# Side-chain choices in a minibinder for a CENP-V/GFA domain

The starting design is a 78-residue minibinder with two helices, modelled against a CENP-V/GFA domain-containing protein from leotiomyceta. Helix 2 supplies most of the interface, running across the target's strands and loops to its C-terminal tail. Helix 1 leans mainly on one of those loops. All structures and binding outcomes here are computational estimates, and none has been measured.

Target sequence: MAHGSCICGDVKYSFTGEPISQAICHCIPCRKVSGGAFTTNILVQSTSFTLLSGAEKLKTYALKHPAGMTLTYHFCETCGTKIYKEGDADAFKGVFIVQAGTLDSAEGEKEMGLKDVKIGAELWVKERVGWLGEQPGAVQCQEFS

Starting design: GKRMLKRRIKRLEKQVRKNYKKLLRLQKQHRKAMRRAGGDASDKAARKALRKVKKVAKLHYNLSLQLMDTMMAYHAMN

A model of the two together, with the target as the first chain:
Amino acid sequence: MAHGSCICGDVKYSFTGEPISQAICHCIPCRKVSGGAFTTNILVQSTSFTLLSGAEKLKTYALKHPAGMTLTYHFCETCGTKIYKEGDADAFKGVFIVQAGTLDSAEGEKEMGLKDVKIGAELWVKERVGWLGEQPGAVQCQEFS
Amino acid sequence: GKRMLKRRIKRLEKQVRKNYKKLLRLQKQHRKAMRRAGGDASDKAARKALRKVKKVAKLHYNLSLQLMDTMMAYHAMN
Repeated sequence: MAHGSCICGDVKYSFTGEPISQAICHCIPCRKVSGGAFTTNILVQSTSFTLLSGAEKLKTYALKHPAGMTLTYHFCETCGTKIYKEGDADAFKGVFIVQAGTLDSAEGEKEMGLKDVKIGAELWVKERVGWLGEQPGAVQCQEFS
Repeated sequence: GKRMLKRRIKRLEKQVRKNYKKLLRLQKQHRKAMRRAGGDASDKAARKALRKVKKVAKLHYNLSLQLMDTMMAYHAMN
């Protein structure tokens, strides 16, 4: 079980079960969306994800990723926090890509917080900035798909 | 080899797409059964519909996991 929210608190969510994947992505769209050097992504089944409040505050922005799929970002209209994204490629059908920085602190033994994220892969490492190192144990991928 | 992983990825992508479409249909059927039962989660037809949703959801999770693992293995070979 994990809980998360936007900065202003209007949007709150939860998800259950084990994530499908946890990865850092260095691609240019991810850098621009985060405003940092990368995004930290938790892939979950859409059926395991629940908007607890503030669904009416979520807006979307769709962009064409250089890899050829459309990514749709869901963000709080009030504070701009990006909550999750979806991709229209077959590999992402029924998958929400939760932005790990929106996780709230774990409350209890079976709660997942940002500290519990275990990075299995780094994607688009050809775009990784030189002042960052590799995550130990993570698969290093030049791109994705 | 890398060629075999690429073929496995293609098969898994088709299975994920197909099973996700089935999951959406079963979720619709479960919502309909709940409406007919007046929201009674103990209703026999509603419980049967929910069990079908849970079974296909578990399959979709496992297929998605296998697909992501196979994609990572494929891209690690370069």

Each variant is compared with the parent sequence, meaning the best design so far. Target residues are labelled as such, and all others are the binder's.

## L65F

L65, on helix 2, rests against target I20. Phenylalanine here is computed to be strongly unfavorable, and no reliable bound arrangement emerges. A rigid ring may be too bulky beside this target strand.

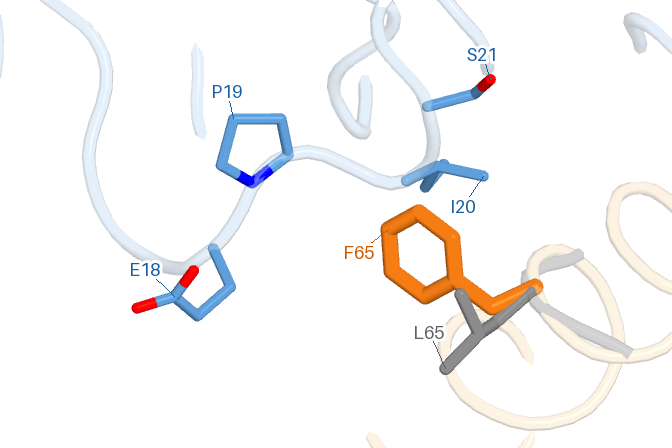
L65F overlaid on the parent's pose, with the old side chain gray, the new one orange, and target E18, P19, I20 and S21 blue. Dashes in these pictures mark polar contacts in a single prediction; only those that persist from model to model count as bonds in the text.

## H60Q

H60, on helix 2, hydrogen-bonds to target Q45 and the backbone of target K93, and lies against target G94. The change to glutamine is computed to be unfavorable, leaving the binder's placement uncertain. Glutamine can also hydrogen-bond, but bridging strand and loop may require the ring's geometry.

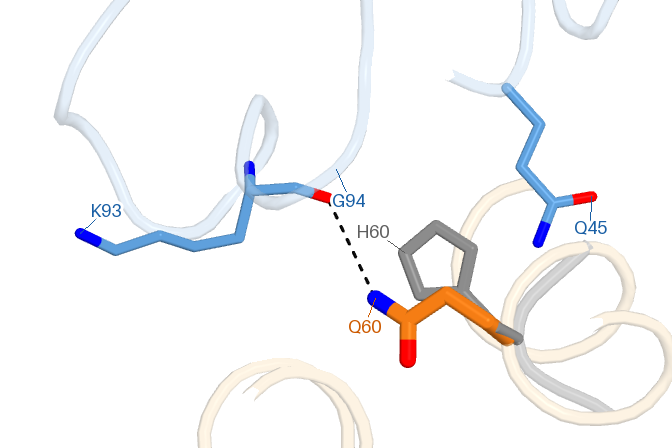
H60Q with target Q45, K93 and G94.

## M68I

M68, on helix 2, meets a hydrophobic patch of target I20, L43, A91 and F92. Isoleucine is computed to be favorable, and M68I is carried forward.

I68 only grazes target I20, S21, L43 and A91, and S64 loses its packing against target I20. These lighter contacts do not explain the gain, though a shorter side chain might let the helix settle differently.

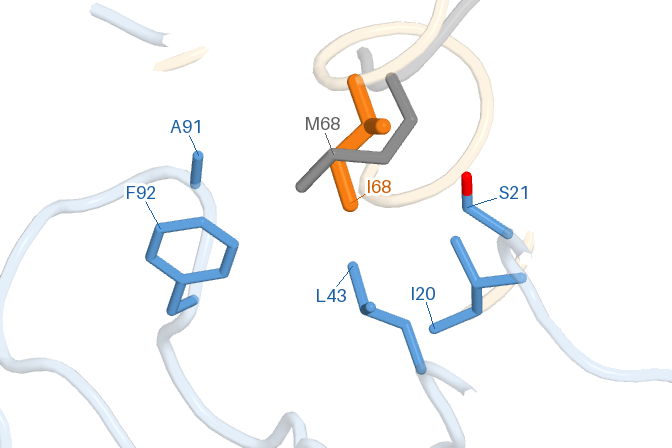
M68I with target I20, S21, L43, A91 and F92.

## A57H

A57, on helix 2, hydrogen-bonds through its backbone to target Q45. Introducing histidine is computed to be strongly unfavorable. The complex cannot be modelled with confidence, perhaps because such a close backbone approach leaves no room for a ring.

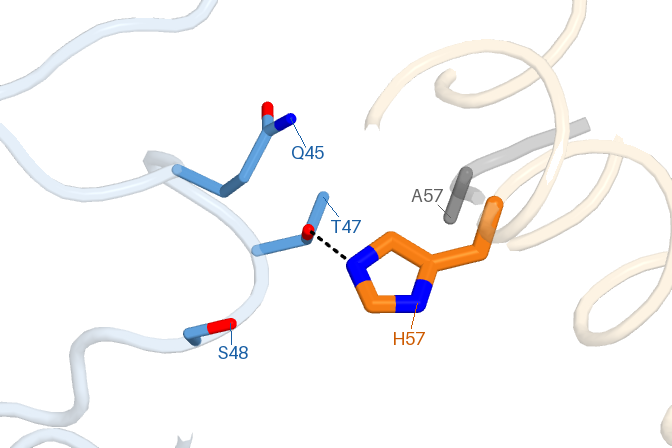
A57H with target Q45, T47 and S48.

## M71Y

M71, on helix 2, touches both target A91 and the terminal target residue, S145. The tyrosine variant is computed to be highly unfavorable and has no dependable docking position. Flexible methionine probably fits between loop and tail in a way that stiff tyrosine cannot.

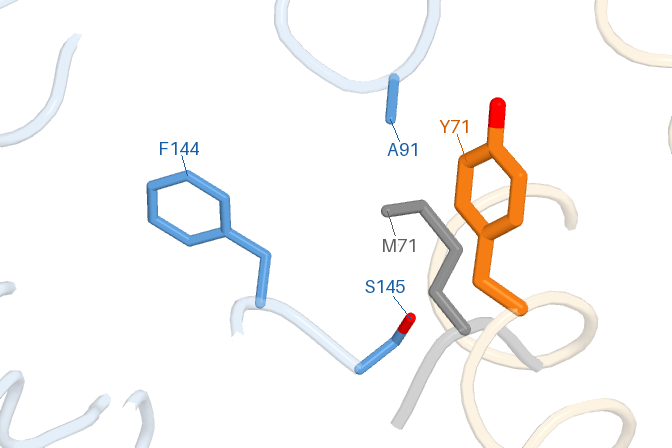
M71Y with target A91, F144 and S145.

## M72I

Next along the helix, M72 contacts target A121. Isoleucine at this position is computed to be strongly favorable, so M72I joins M68I in the parent sequence.

I72 keeps target A121 and adds target V139 and F144. Its branched hydrocarbon side chain appears to bury more of this nonpolar surface, tying the helix to both the target's strands and its tail.

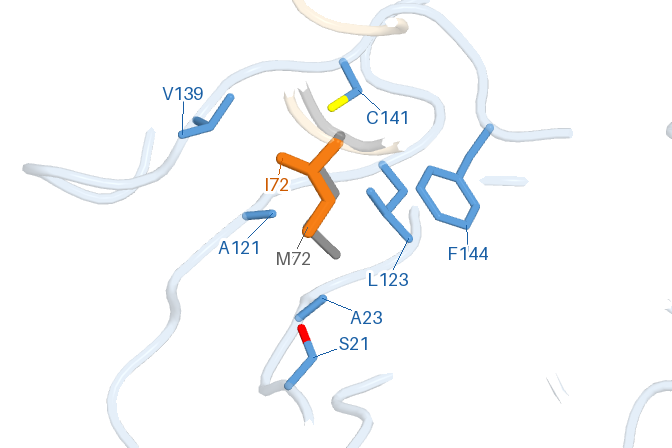
M72I with target S21, A23, A121, L123, V139, C141 and F144.

## H75V

Near the end of helix 2, H75 lies against target C141, E143 and F144 and hydrogen-bonds to the backbone of target S145. Substituting valine is computed to be strongly unfavorable, with no trustworthy model of the complex. Valine is probably too short to span the tail, and its side chain cannot hydrogen-bond.

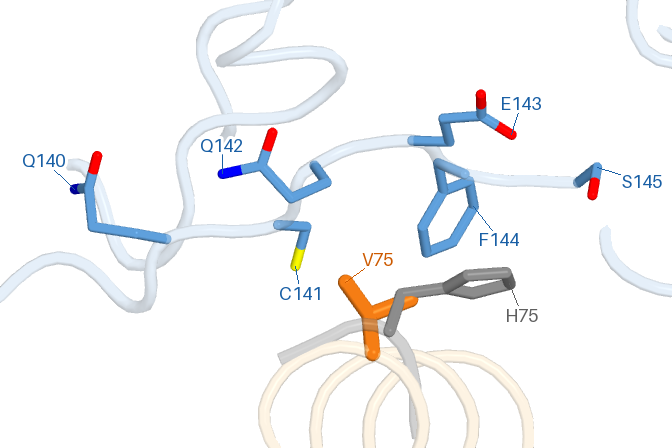
H75V overlaid on the parent's pose, with target Q140 through S145.

## L65F alongside I68 and I72

With both isoleucines in place, L65 still rests on target I20. Phenylalanine is again computed to be strongly unfavorable, and the binding mode is unresolved. The same result in two backgrounds suggests a local problem with the ring.

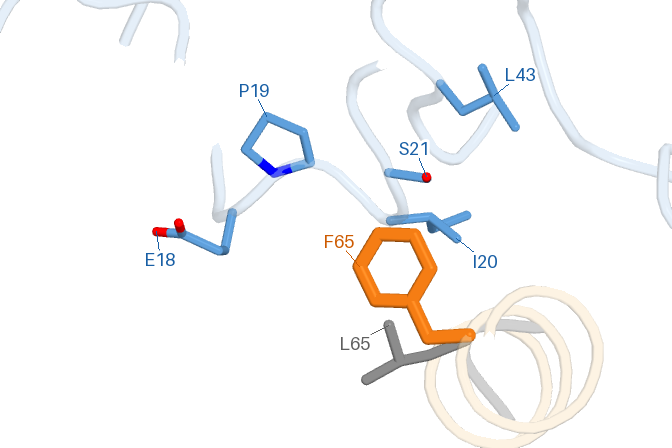
L65F overlaid on the parent's pose, with target E18, P19, I20, S21 and L43.

## S64L

S64, on helix 2, only brushes target I20, K93 and V95. Leucine is computed to be highly unfavorable, and the binder finds no convincing placement. Light contact need not mean spare room: serine may occupy a gap too narrow for leucine.

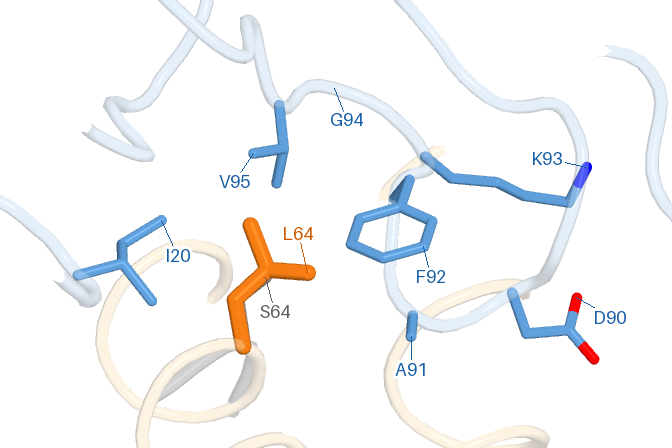
S64L overlaid on the parent's pose, with target I20 and D90 through V95.

## L65K

This mutation replaces the leucine resting on target I20 with lysine. It is computed to be favorable, and L65K enters the parent sequence.

K65 itself just skims target I20. Elsewhere, Y61 moves its hydrogen bond from the backbone of target E18 to that of target P19, M71 gains packing against target S145, and H75 forms a backbone-to-backbone hydrogen bond with target Q142. Flexible, water-compatible lysine may permit a small shift that improves contacts along the helix.

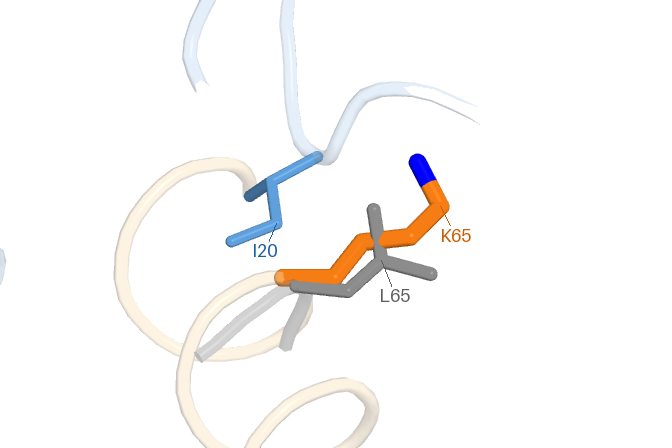
L65K with target I20.

## H75Y

H75 now contacts target C141, E143 and F144, with hydrogen bonds to the target backbone at Q142 and S145. Tyrosine is computed to be about neutral, so the parent sequence keeps histidine.

Y75 retains that packing and extends it to target S145, but the hydrogen bonds disappear, as does M71's contact with target S145. Taken with valine's result, this suggests that a flat ring against the tail matters more than those particular bonds.

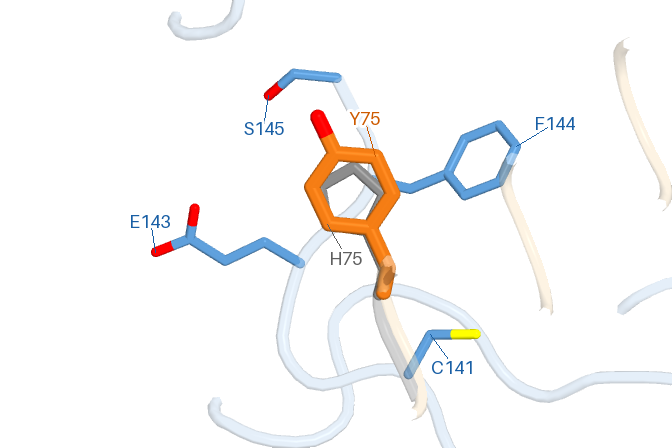
H75Y with target C141, E143, F144 and S145.

## A76F

A76, at the end of helix 2, makes faint contact with target V139, Q140 and C141. Enlarging it to phenylalanine is computed to be strongly unfavorable.

F76 presses on target V139 and H75 gains packing against target S145, but M71 loses target F144, and I72 loses target C141 and F144. The ring seems to lever these two neighbors off the tail.

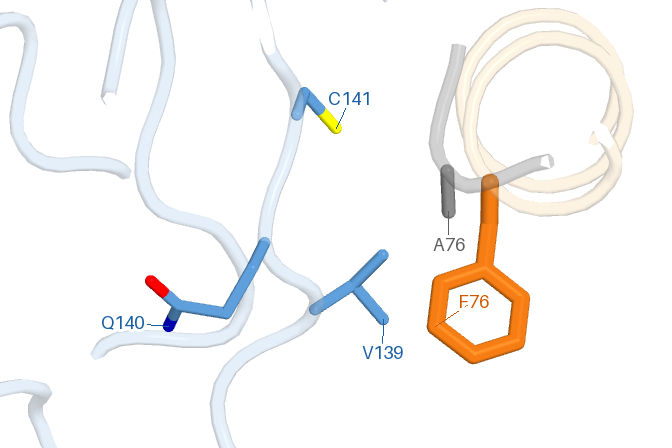
A76F with target V139, Q140 and C141.

## I72Y

I72 sits among target A121, V139, C141 and F144. A tyrosine is computed to make little difference and is not adopted.

Y72 hydrogen-bonds to target S21 and contacts target S21, A121, L123, C141 and F144. It gives up target V139, while M71 loses target S145. The site apparently accommodates a ring, with gains and losses roughly cancelling.

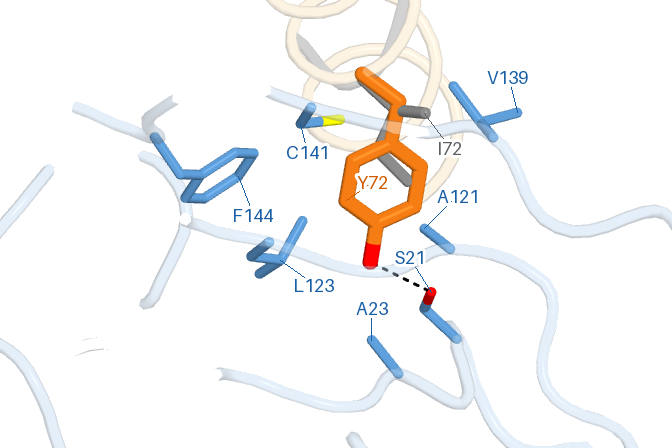
I72Y with target S21, A23, A121, L123, V139, C141 and F144.

## E13R

On helix 1, E13 touches target D90, bringing two negative charges together. Reversing the charge with arginine is computed to be roughly neutral, and E13 stays.

R13 still touches target D90 and hydrogen-bonds to the backbone of target S145, while L67 gains contact with target D90. The contacts do not explain why no benefit follows.

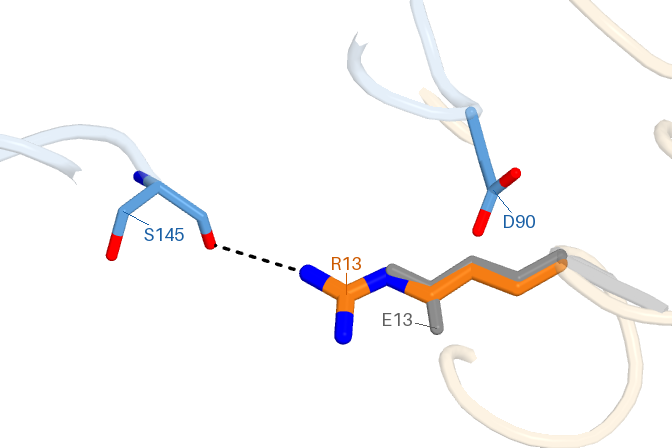
E13R with target D90 and S145.

## A76I

Here isoleucine replaces the alanine that lightly touches target V139, Q140 and C141. The mutation is computed to be highly unfavorable, so A76 stays.

I76 rests against target V139, and H75 gains a hydrogen bond to the backbone of target Q140 and packing against target S145. However, M71 loses target F144, and I72 loses target A121 and C141. As with phenylalanine, extra bulk seems to buy a local contact at the expense of packing a turn earlier in the helix.

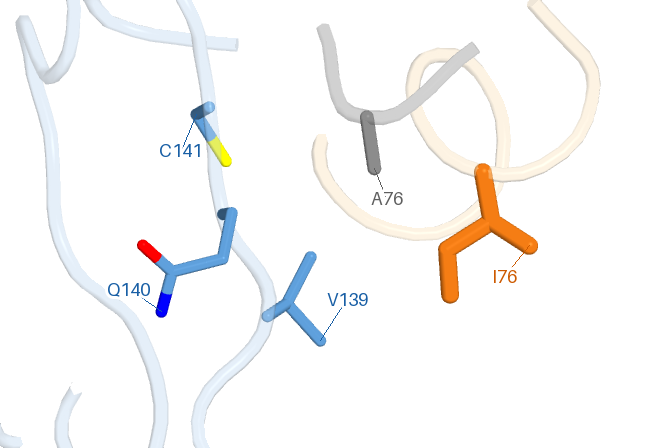
A76I with target V139, Q140 and C141.

## V16K

V16, on helix 1, lies just within reach of target D90 and K93. With lysine, computed binding is essentially unchanged, and the mutation is not kept.

K16 lies against both residues and hydrogen-bonds to the target backbone at D90, A91 and K93. Y61 also regains its bond to the backbone of target E18. The cost of desolvating and ordering lysine may offset these additions.

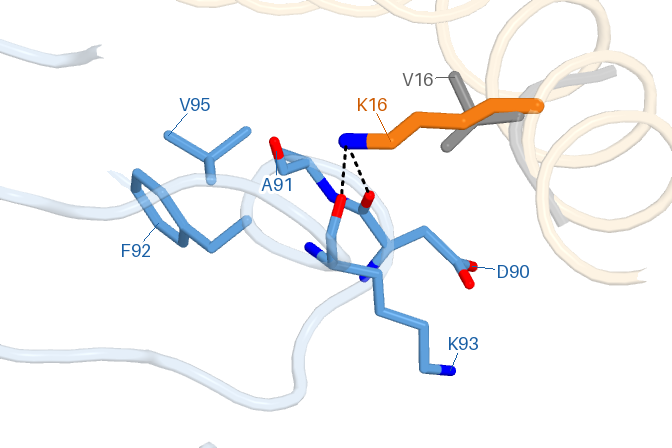
V16K with target D90, A91, F92, K93 and V95.

## L65K, M68I and M72I together

The best design in the series carries L65K, M68I and M72I. It is computed to be far more favorable than the starting design, and its interface is modelled with confidence.

Final design: GKRMLKRRIKRLEKQVRKNYKKLLRLQKQHRKAMRRAGGDASDKAARKALRKVKKVAKLHYNLSKQLIDTMIAYHAMN

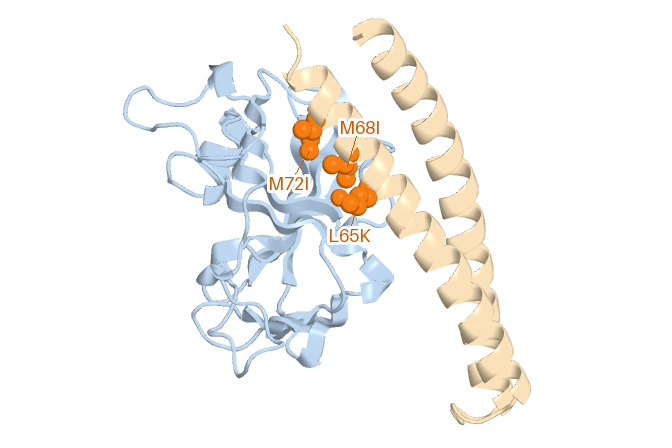
The whole final complex, with the target pale blue, the binder pale orange, and the side chains changed by L65K, M68I and M72I as orange spheres.

## What this target wants from a binder

The predictions favor a helix held at two sites. At one, H60 and Y61 offer rings that pack and hydrogen-bond around target P19, I20, Q45 and K93. At the other, isoleucine or tyrosine at 72 covers the nonpolar surface around target A121 and F144, while flexible M71 and a histidine or tyrosine at 75 lie against the tail.

Between these sites, the models prefer isoleucine to methionine at 68 and lysine to leucine at 65, although both make only light contact. Helix 1 adds a salt bridge from R17 to target D90 and packing from Y20 against target K93 and G94, but extra positive charge at 13 or 16 brings no clear predicted gain.

The predictions argue against enlarging A57, S64 or A76, placing aromatic rings at 65 or 71, and giving up the rings at 60 or 75. They favor small side chains wherever the helix appears to pass close to the target, so that the larger ones nearby can stay seated.